# Antibody mutations at the surface of a TfoX N-terminal domain-containing protein

The target is a TfoX N-terminal domain-containing protein from an unclassified Armatimonadota bacterium, possibly one domain of the full protein. Its binding site consists mainly of loops, which present aromatic side chains, glycines and prolines, together with a basic C-terminal tail. The binder is an antibody Fv.

Target sequence: MPNDKAQIEAWMAQMNAHTPVRTRAMFGGHGFYAGDIFFALADDNHLYFKVDDSNRADFESHGMEPFVPWPGAAPMGYYPLPTAILNDPEELGVWMDAAIAVAEANKKPARPRKKKA

Starting design: VH: EVKLEESGGGLVQPGGSMKLSCVASGFDFSSAIMNWVRQSPEKGLEWVAEIESKSFDYGTHYAESVKGRFTISRDDSKSSVYLQMNNLRPEDTGIYYCTRSIFLVLVYWGQGTLVTVSA VL: DIVLTQSPASLAVSLGQRATISCRASESVVNPIADALNWFQQKPGQPPKLLIYSASNRQSGVPARFSGSGSGTDFSLNIHPMEEDDIAMYFCQQSDDHPWTFGGGTKLEIK

In silico complex, binder last:
Amino acid sequence: MPNDKAQIEAWMAQMNAHTPVRTRAMFGGHGFYAGDIFFALADDNHLYFKVDDSNRADFESHGMEPFVPWPGAAPMGYYPLPTAILNDPEELGVWMDAAIAVAEANKKPARPRKKKA
Amino acid sequence: EVKLEESGGGLVQPGGSMKLSCVASGFDFSSAIMNWVRQSPEKGLEWVAEIESKSFDYGTHYAESVKGRFTISRDDSKSSVYLQMNNLRPEDTGIYYCTRSIFLVLVYWGQGTLVTVSA
Amino acid sequence: DIVLTQSPASLAVSLGQRATISCRASESVVNPIADALNWFQQKPGQPPKLLIYSASNRQSGVPARFSGSGSGTDFSLNIHPMEEDDIAMYFCQQSDDHPWTFGGGTKLEIK
Repeated sequence: MPNDKAQIEAWMAQMNAHTPVRTRAMFGGHGFYAGDIFFALADDNHLYFKVDDSNRADFESHGMEPFVPWPGAAPMGYYPLPTAILNDPEELGVWMDAAIAVAEANKKPARPRKKKA
Repeated sequence: EVKLEESGGGLVQPGGSMKLSCVASGFDFSSAIMNWVRQSPEKGLEWVAEIESKSFDYGTHYAESVKGRFTISRDDSKSSVYLQMNNLRPEDTGIYYCTRSIFLVLVYWGQGTLVTVSA
Repeated sequence: DIVLTQSPASLAVSLGQRATISCRASESVVNPIADALNWFQQKPGQPPKLLIYSASNRQSGVPARFSGSGSGTDFSLNIHPMEEDDIAMYFCQQSDDHPWTFGGGTKLEIK
């Protein structure tokens, strides 16, 4: 599903209040980076943060389930950010730092940029 | 249930033109990224073209072998994607599949329509 | 362009045995989410059907005897145990960088 540009801008403003974040259109949605760390994605006007065993319980305690990109696909290591967290600047910062740490710990080695066709 | 139904294939002479159509159902077409992939015995499977959704300004990408000759387009009100093929060559002969990609995966495929370019 | 080299081009396997098909990419096919290497099955008169995506994830409805492995540039599709229904062409495909490219295919038969 498409992402609303106004929604992307609003999320960017909220996250940038905590730490510098940039966004790129990718994968049919939007990706979000802190520096070179890809820690979040947006699809169908929902914002998802990177999750592993270290932060999964936080998301599950808010009733969140992992992102499934199409019916029957394997769940990805991303969970929707609870609205209560998004709207609390201090908590958003804490959850952002955790997602960035998860993404940094799982980052694959950098690769040379490829020539586009 | 996702369905992709191609049409418009047939026999055409070298230098001719042809327009393929694909009608989609079972998903929100306006948000989908759509592709054409062709298959021939000589070249196997070849990705041909991609058209992105409205939220990406309907951006397009083409294989080098068809660039300047083929145009992918879409009509979201008809849930349809098209491939206008001009200046056709014998090497364009093949089965043309309409596909939907999701997170860079060609998840859903149509049955294909045969295009034959022969004198 | 990223070239995908499949081997073998043809493979005959006895029922119940393991079939292994390899795919090597000329460049790494990693993106921020996963390895962008997919496997397709194609039976005569049918379109390609997605089997494995992102190197190792089975598509819904694909039997557990199909598995994918590998990362970076070297990937494998395994079929164990081999069944008569698995007679088909198999293709790897990368979607890391445009143009998206396919392997040359492997014809799998019963020995």

All structures and binding outcomes here come from computation, not experiment. Residues are numbered sequentially along each chain, without an antibody numbering scheme. Each variant is built from and compared with the working design, the best found up to that point.

## 1. Heavy-chain F56H + light-chain Q59T

The pair F56H + Q59T leaves predicted affinity about the same and is not kept. In CDR-H2, histidine preserves the contacts of heavy-chain Phe56 with target Ala25, Gly28 and Gly29, and adds a hydrogen bond to the Gly29 backbone. In CDR-L2, the shorter threonine loses the hydrogen bond from light-chain Gln59 to target Trp70 and only grazes Gly72. The effects may cancel, or both may be small.

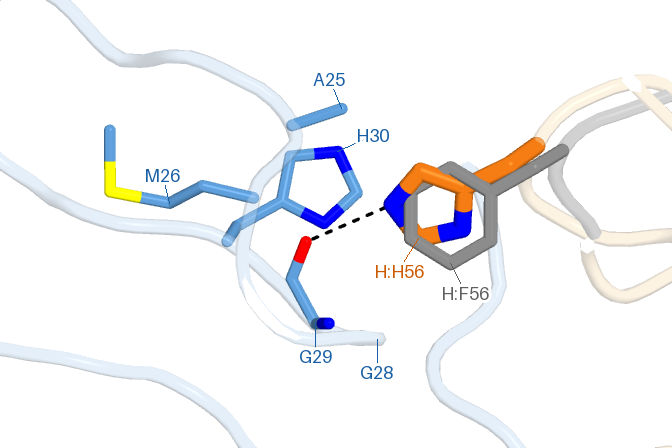
Heavy-chain F56H near target Ala25, Gly28 and Gly29, with the old side chain in gray, the new in orange and target residues in blue. Throughout, dashed lines are the polar contacts of just the one model drawn; only those that persist from model to model count as bonds in the text.

## 2. Heavy-chain F56D + L104G

With F56D + L104G, the antibody ranks about level with the working design, which stays in place. Heavy-chain Asp56 only brushes target Gly28 and Gly29, while glycine at CDR-H3 position 104 gives up leucine's contact with target Phe27. Light-chain Pro32 gains target Met26, but light-chain Asp35 loses its salt bridge to Lys108. Neither large hydrophobic side chain appears essential.

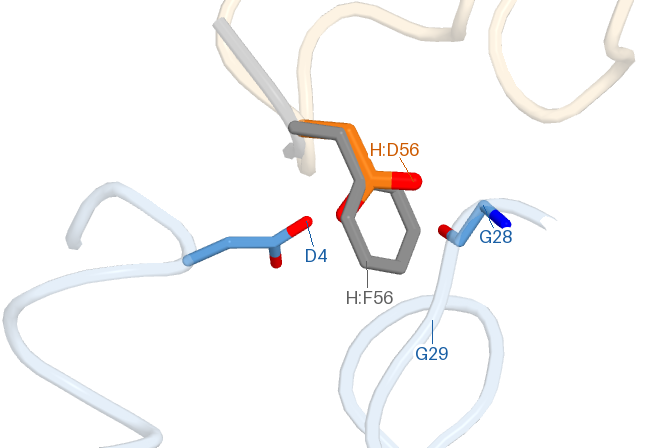
Heavy-chain F56D near target Asp4, Gly28 and Gly29, with the old binder laid onto the new pose.

## 3. Light-chain S28D

S28D is computed to be neutral and is set aside. In CDR-L1, Ser28 rests against target Arg111, whereas aspartate makes a backbone hydrogen bond with it. The added charge forms no salt bridge, which may explain the lack of benefit.

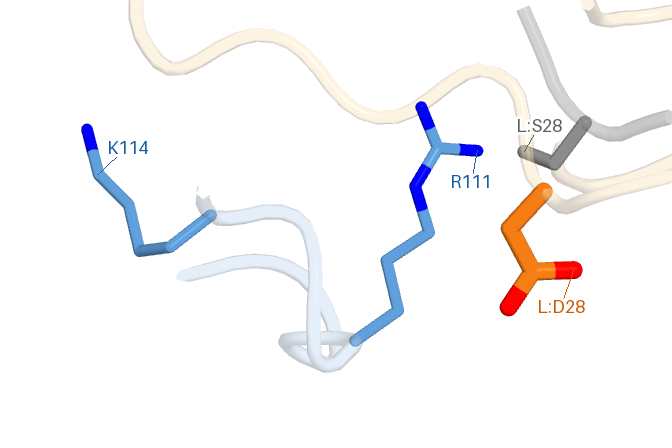
Light-chain S28D beside target Arg111 and Lys114.

## 4. Light-chain S60E

Predicted binding is essentially unchanged by S60E, so serine remains. Both residues at this CDR-L2 position lie against target Gly72, which offers no side chain for a carboxylate to pair with.

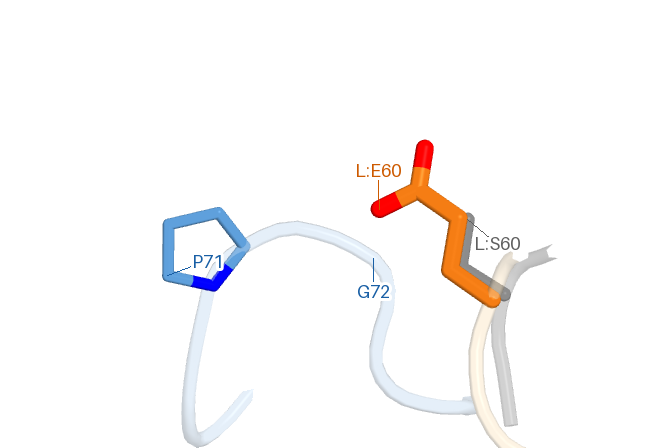
Light-chain S60E beside target Pro71 and Gly72.

## 5. Light-chain Y53L

The Y53L variant is predicted to bind worse and is discarded. The framework residue Tyr53 lies against target Trp70 and Ala73 and hydrogen-bonds to the Ala74 backbone. Leucine lacks both the ring and the hydroxyl, a plausible cause, although the variant's pose is too uncertain to assign new contacts.

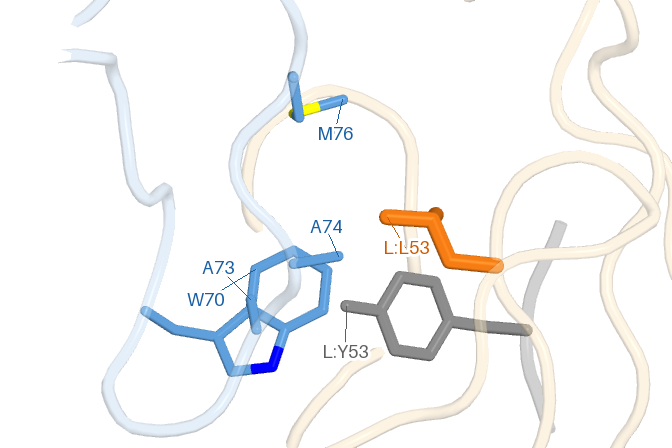
Light-chain Y53L with target Trp70, Ala73, Ala74 and Met76.

## 6. Heavy-chain L104D

Predicted affinity increases with L104D, and this variant becomes the working design. Aspartate touches target Phe27, as leucine does. The gains appear elsewhere, as light-chain Glu27 and Asp97 form salt bridges with target Arg111. Since glycine is also tolerated here alongside F56D, hydrophobic bulk seems unnecessary at position 104. Aspartate may help indirectly, through a shift in pose that engages the basic tail.

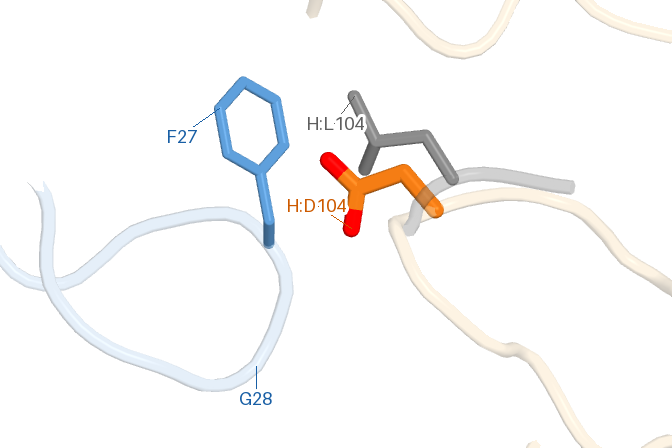
Heavy-chain L104D beside target Phe27 and Gly28.

## 7. Heavy-chain E52Q

E52Q is computed to be favorable and is carried forward with L104D. Neither glutamate nor glutamine at this CDR-H2 position makes a stable contact with the target, and heavy-chain Ile33 loses its packing against target Gly28. The contacts do not explain the gain, though removing a charge could affect the surrounding antibody loops.

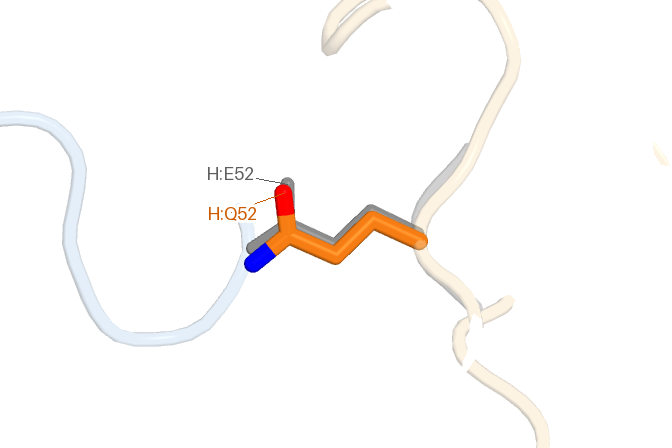
Heavy-chain E52Q, with no target residue close enough to be drawn.

## 8. Heavy-chain S53W

The S53W variant is expected to be a weaker binder and is dropped. In CDR-H2, tryptophan turns serine's glancing contact with target Pro2 into a fuller one, and heavy-chain Ser55 gains a hydrogen bond to the target's Asn3 backbone. Meanwhile, heavy-chain Phe103 loses contact with target Asp43. The bulky indole may gain its hold on the N-terminus at the expense of the fit elsewhere.

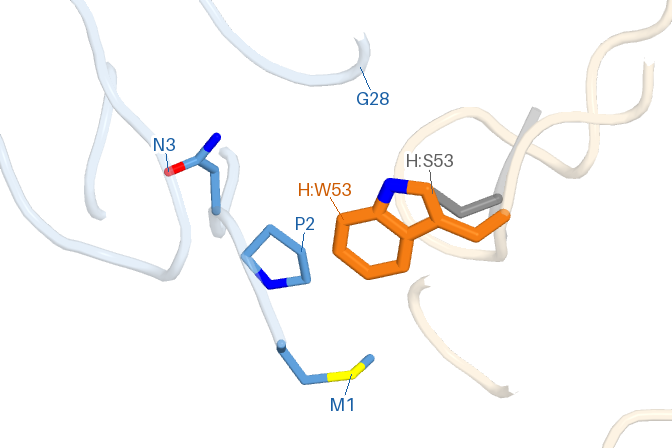
Heavy-chain S53W near target Met1, Pro2, Asn3 and Gly28.

## 9. Light-chain Y53W

Predicted affinity decreases sharply with Y53W, and tyrosine is retained. Tryptophan spreads across target Pro69, Trp70, Ala73, Ala74 and Met76, but lacks tyrosine's hydrogen bond to the Ala74 backbone. Light-chain Ile33 also loses target Tyr78, while light-chain Glu27 gains a salt bridge to Lys114. Taken with Y53L, this suggests that the position needs tyrosine's particular size and hydroxyl, for which broader hydrophobic contact is no substitute.

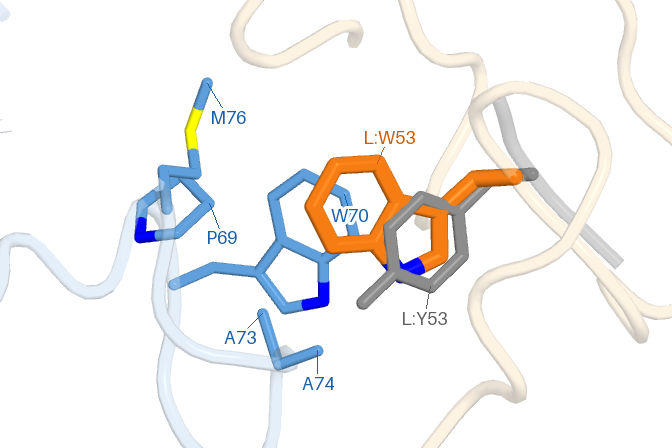
Light-chain Y53W among target Pro69, Trp70, Ala73, Ala74 and Met76.

## 10. Heavy-chain V107P + light-chain P32Y

The combination V107P + P32Y ranks far worse and is not adopted. In the working design, heavy-chain Val107 in CDR-H3 meets target Trp70, and light-chain Pro32 in CDR-L1 meets target Phe38. The variant cannot be placed reliably on the target. Adding one proline and removing another could distort either loop, but the two effects cannot be separated.

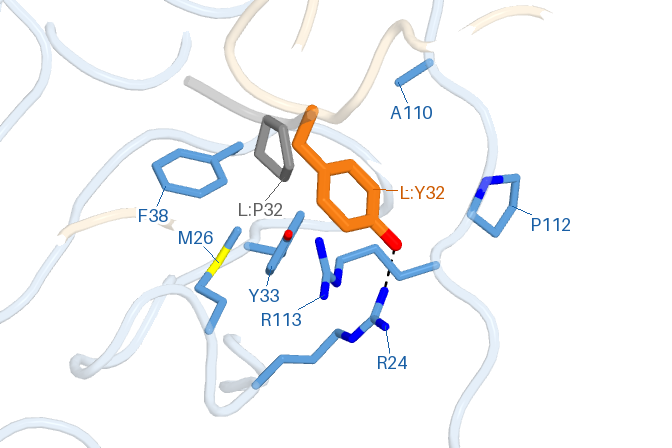
Light-chain P32Y with nearby target residues, including Met26, Tyr33 and Phe38.

## 11. Heavy-chain I102V

I102V makes little difference to predicted affinity, so isoleucine stays. Both β-branched side chains sit against target Trp70 from CDR-H3, suggesting that isoleucine's extra carbon contributes little.

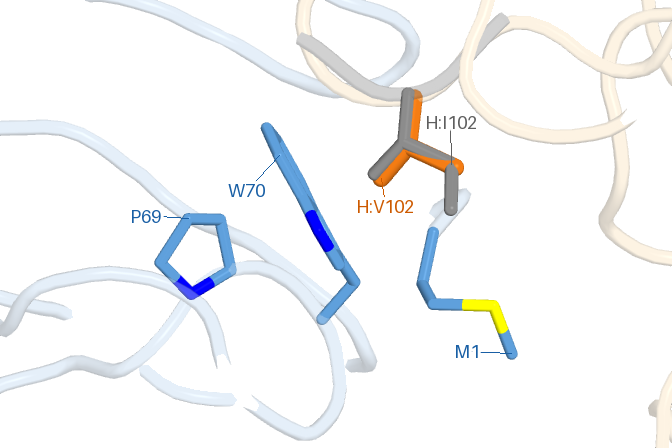
Heavy-chain I102V near target Met1, Pro69 and Trp70.

## 12. Heavy-chain F56N

The F56N variant ranks about the same as the working design and does not replace it. Phenylalanine's contacts with target Ala25, Gly28, Gly29 and His30 give way to a hydrogen bond from asparagine to the Gly28 backbone. Glycines leave their backbone accessible, so a small amide can apparently compensate for the lost ring.

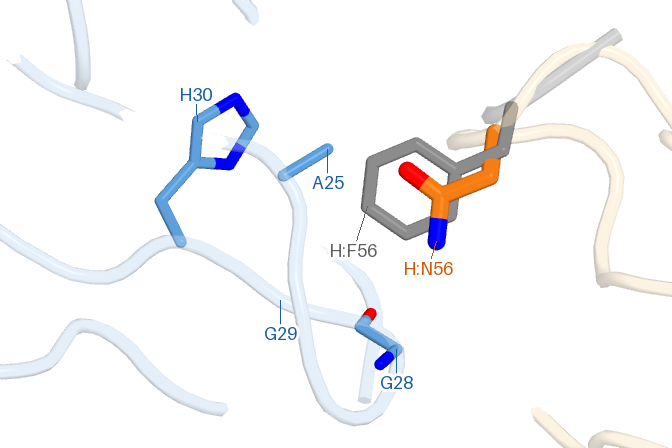
Heavy-chain F56N beside target Ala25, Gly28, Gly29 and His30.

## 13. Heavy-chain F103M

With F103M the antibody is predicted to bind better, and the mutation joins the working design. Methionine keeps this CDR-H3 position in contact with target Phe27, Phe67, Pro69 and Met76, while giving up Leu41 and Asp43. Neighboring heavy-chain Ile102 now reaches target Pro69. A flexible chain may fit this hydrophobic pocket more comfortably than a rigid ring.

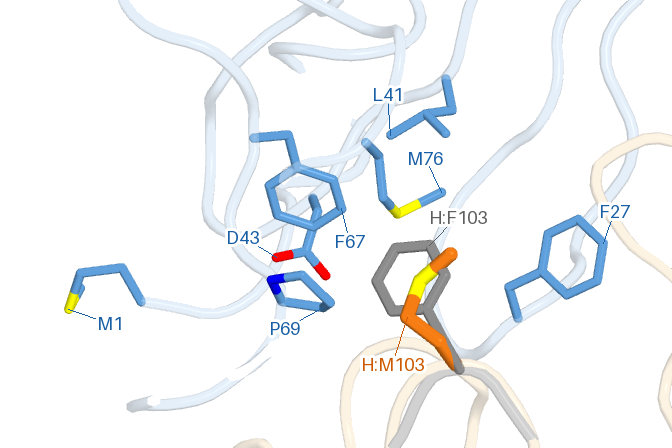
Heavy-chain F103M among target residues including Phe27, Phe67, Pro69 and Met76.

## 14. Heavy-chain I33V + F56N

The I33V + F56N variant is expected to be a stronger binder and becomes the working design. In CDR-H1, valine only skims target Gly28, like the isoleucine it replaces. Heavy-chain Asn56 trades phenylalanine's packing for hydrogen bonds to the backbones of both Gly28 and Gly29. The smaller valine may let this loop settle closer. However, I33V is never tested alone, and F56N is neutral before F103M is introduced, so neither can be given the credit.

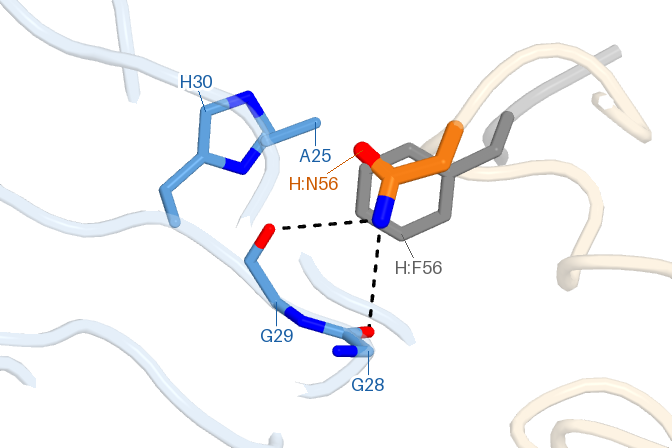
Heavy-chain F56N with target Ala25, Gly28, Gly29 and His30.

## The resulting design

The best design overall carries heavy-chain I33V + E52Q + F56N + F103M + L104D and the original light chain. It is predicted to bind far better than the starting antibody, with a confidently modelled interface.

Final design: VH: EVKLEESGGGLVQPGGSMKLSCVASGFDFSSAVMNWVRQSPEKGLEWVAEIQSKSNDYGTHYAESVKGRFTISRDDSKSSVYLQMNNLRPEDTGIYYCTRSIMDVLVYWGQGTLVTVSA VL: DIVLTQSPASLAVSLGQRATISCRASESVVNPIADALNWFQQKPGQPPKLLIYSASNRQSGVPARFSGSGSGTDFSLNIHPMEEDDIAMYFCQQSDDHPWTFGGGTKLEIK

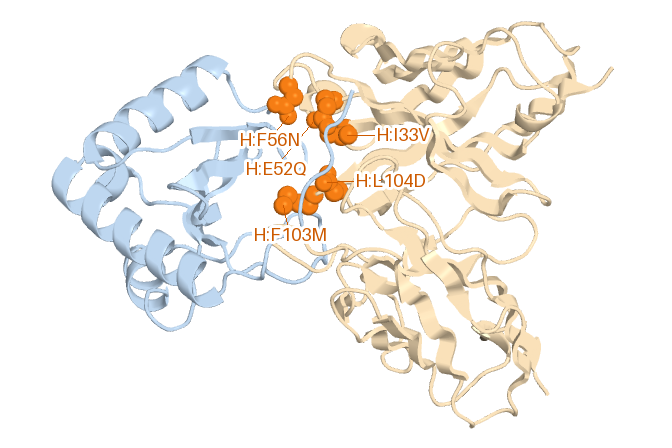
The final complex, with the target in pale blue, the binder in pale orange and side chains that differ from the start as orange spheres.

## What the predictions favor against this target

The predictions favor a hydrophobic center. Heavy-chain Met103 suits the pocket of target Phe27, Phe67, Pro69 and Met76, while branched aliphatic residues at heavy-chain 102, 105 and 107 cover Trp70. Light-chain Tyr53 pairs ring contact with a hydrogen bond to the target's Ala74 backbone, and light-chain Pro32 and Ile33 cover target Phe38.

Around this center, polar side chains are accepted or preferred: aspartate at heavy-chain 104, neutral glutamine at 52, and asparagine at 56, paired with Val33, facing the target's glycine loop. In the final model, light-chain Glu27, Asp35 and Asp96 form salt bridges with the basic tail, and heavy-chain Asp57 forms one with target Lys5. Extra acids at light-chain 28 or 60 bring no computed benefit.

The changes to avoid are leucine or tryptophan at light-chain 53, tryptophan at heavy-chain 53, and heavy-chain V107P combined with light-chain P32Y. At this site, the predictions appear to reward a close fit more than added bulk.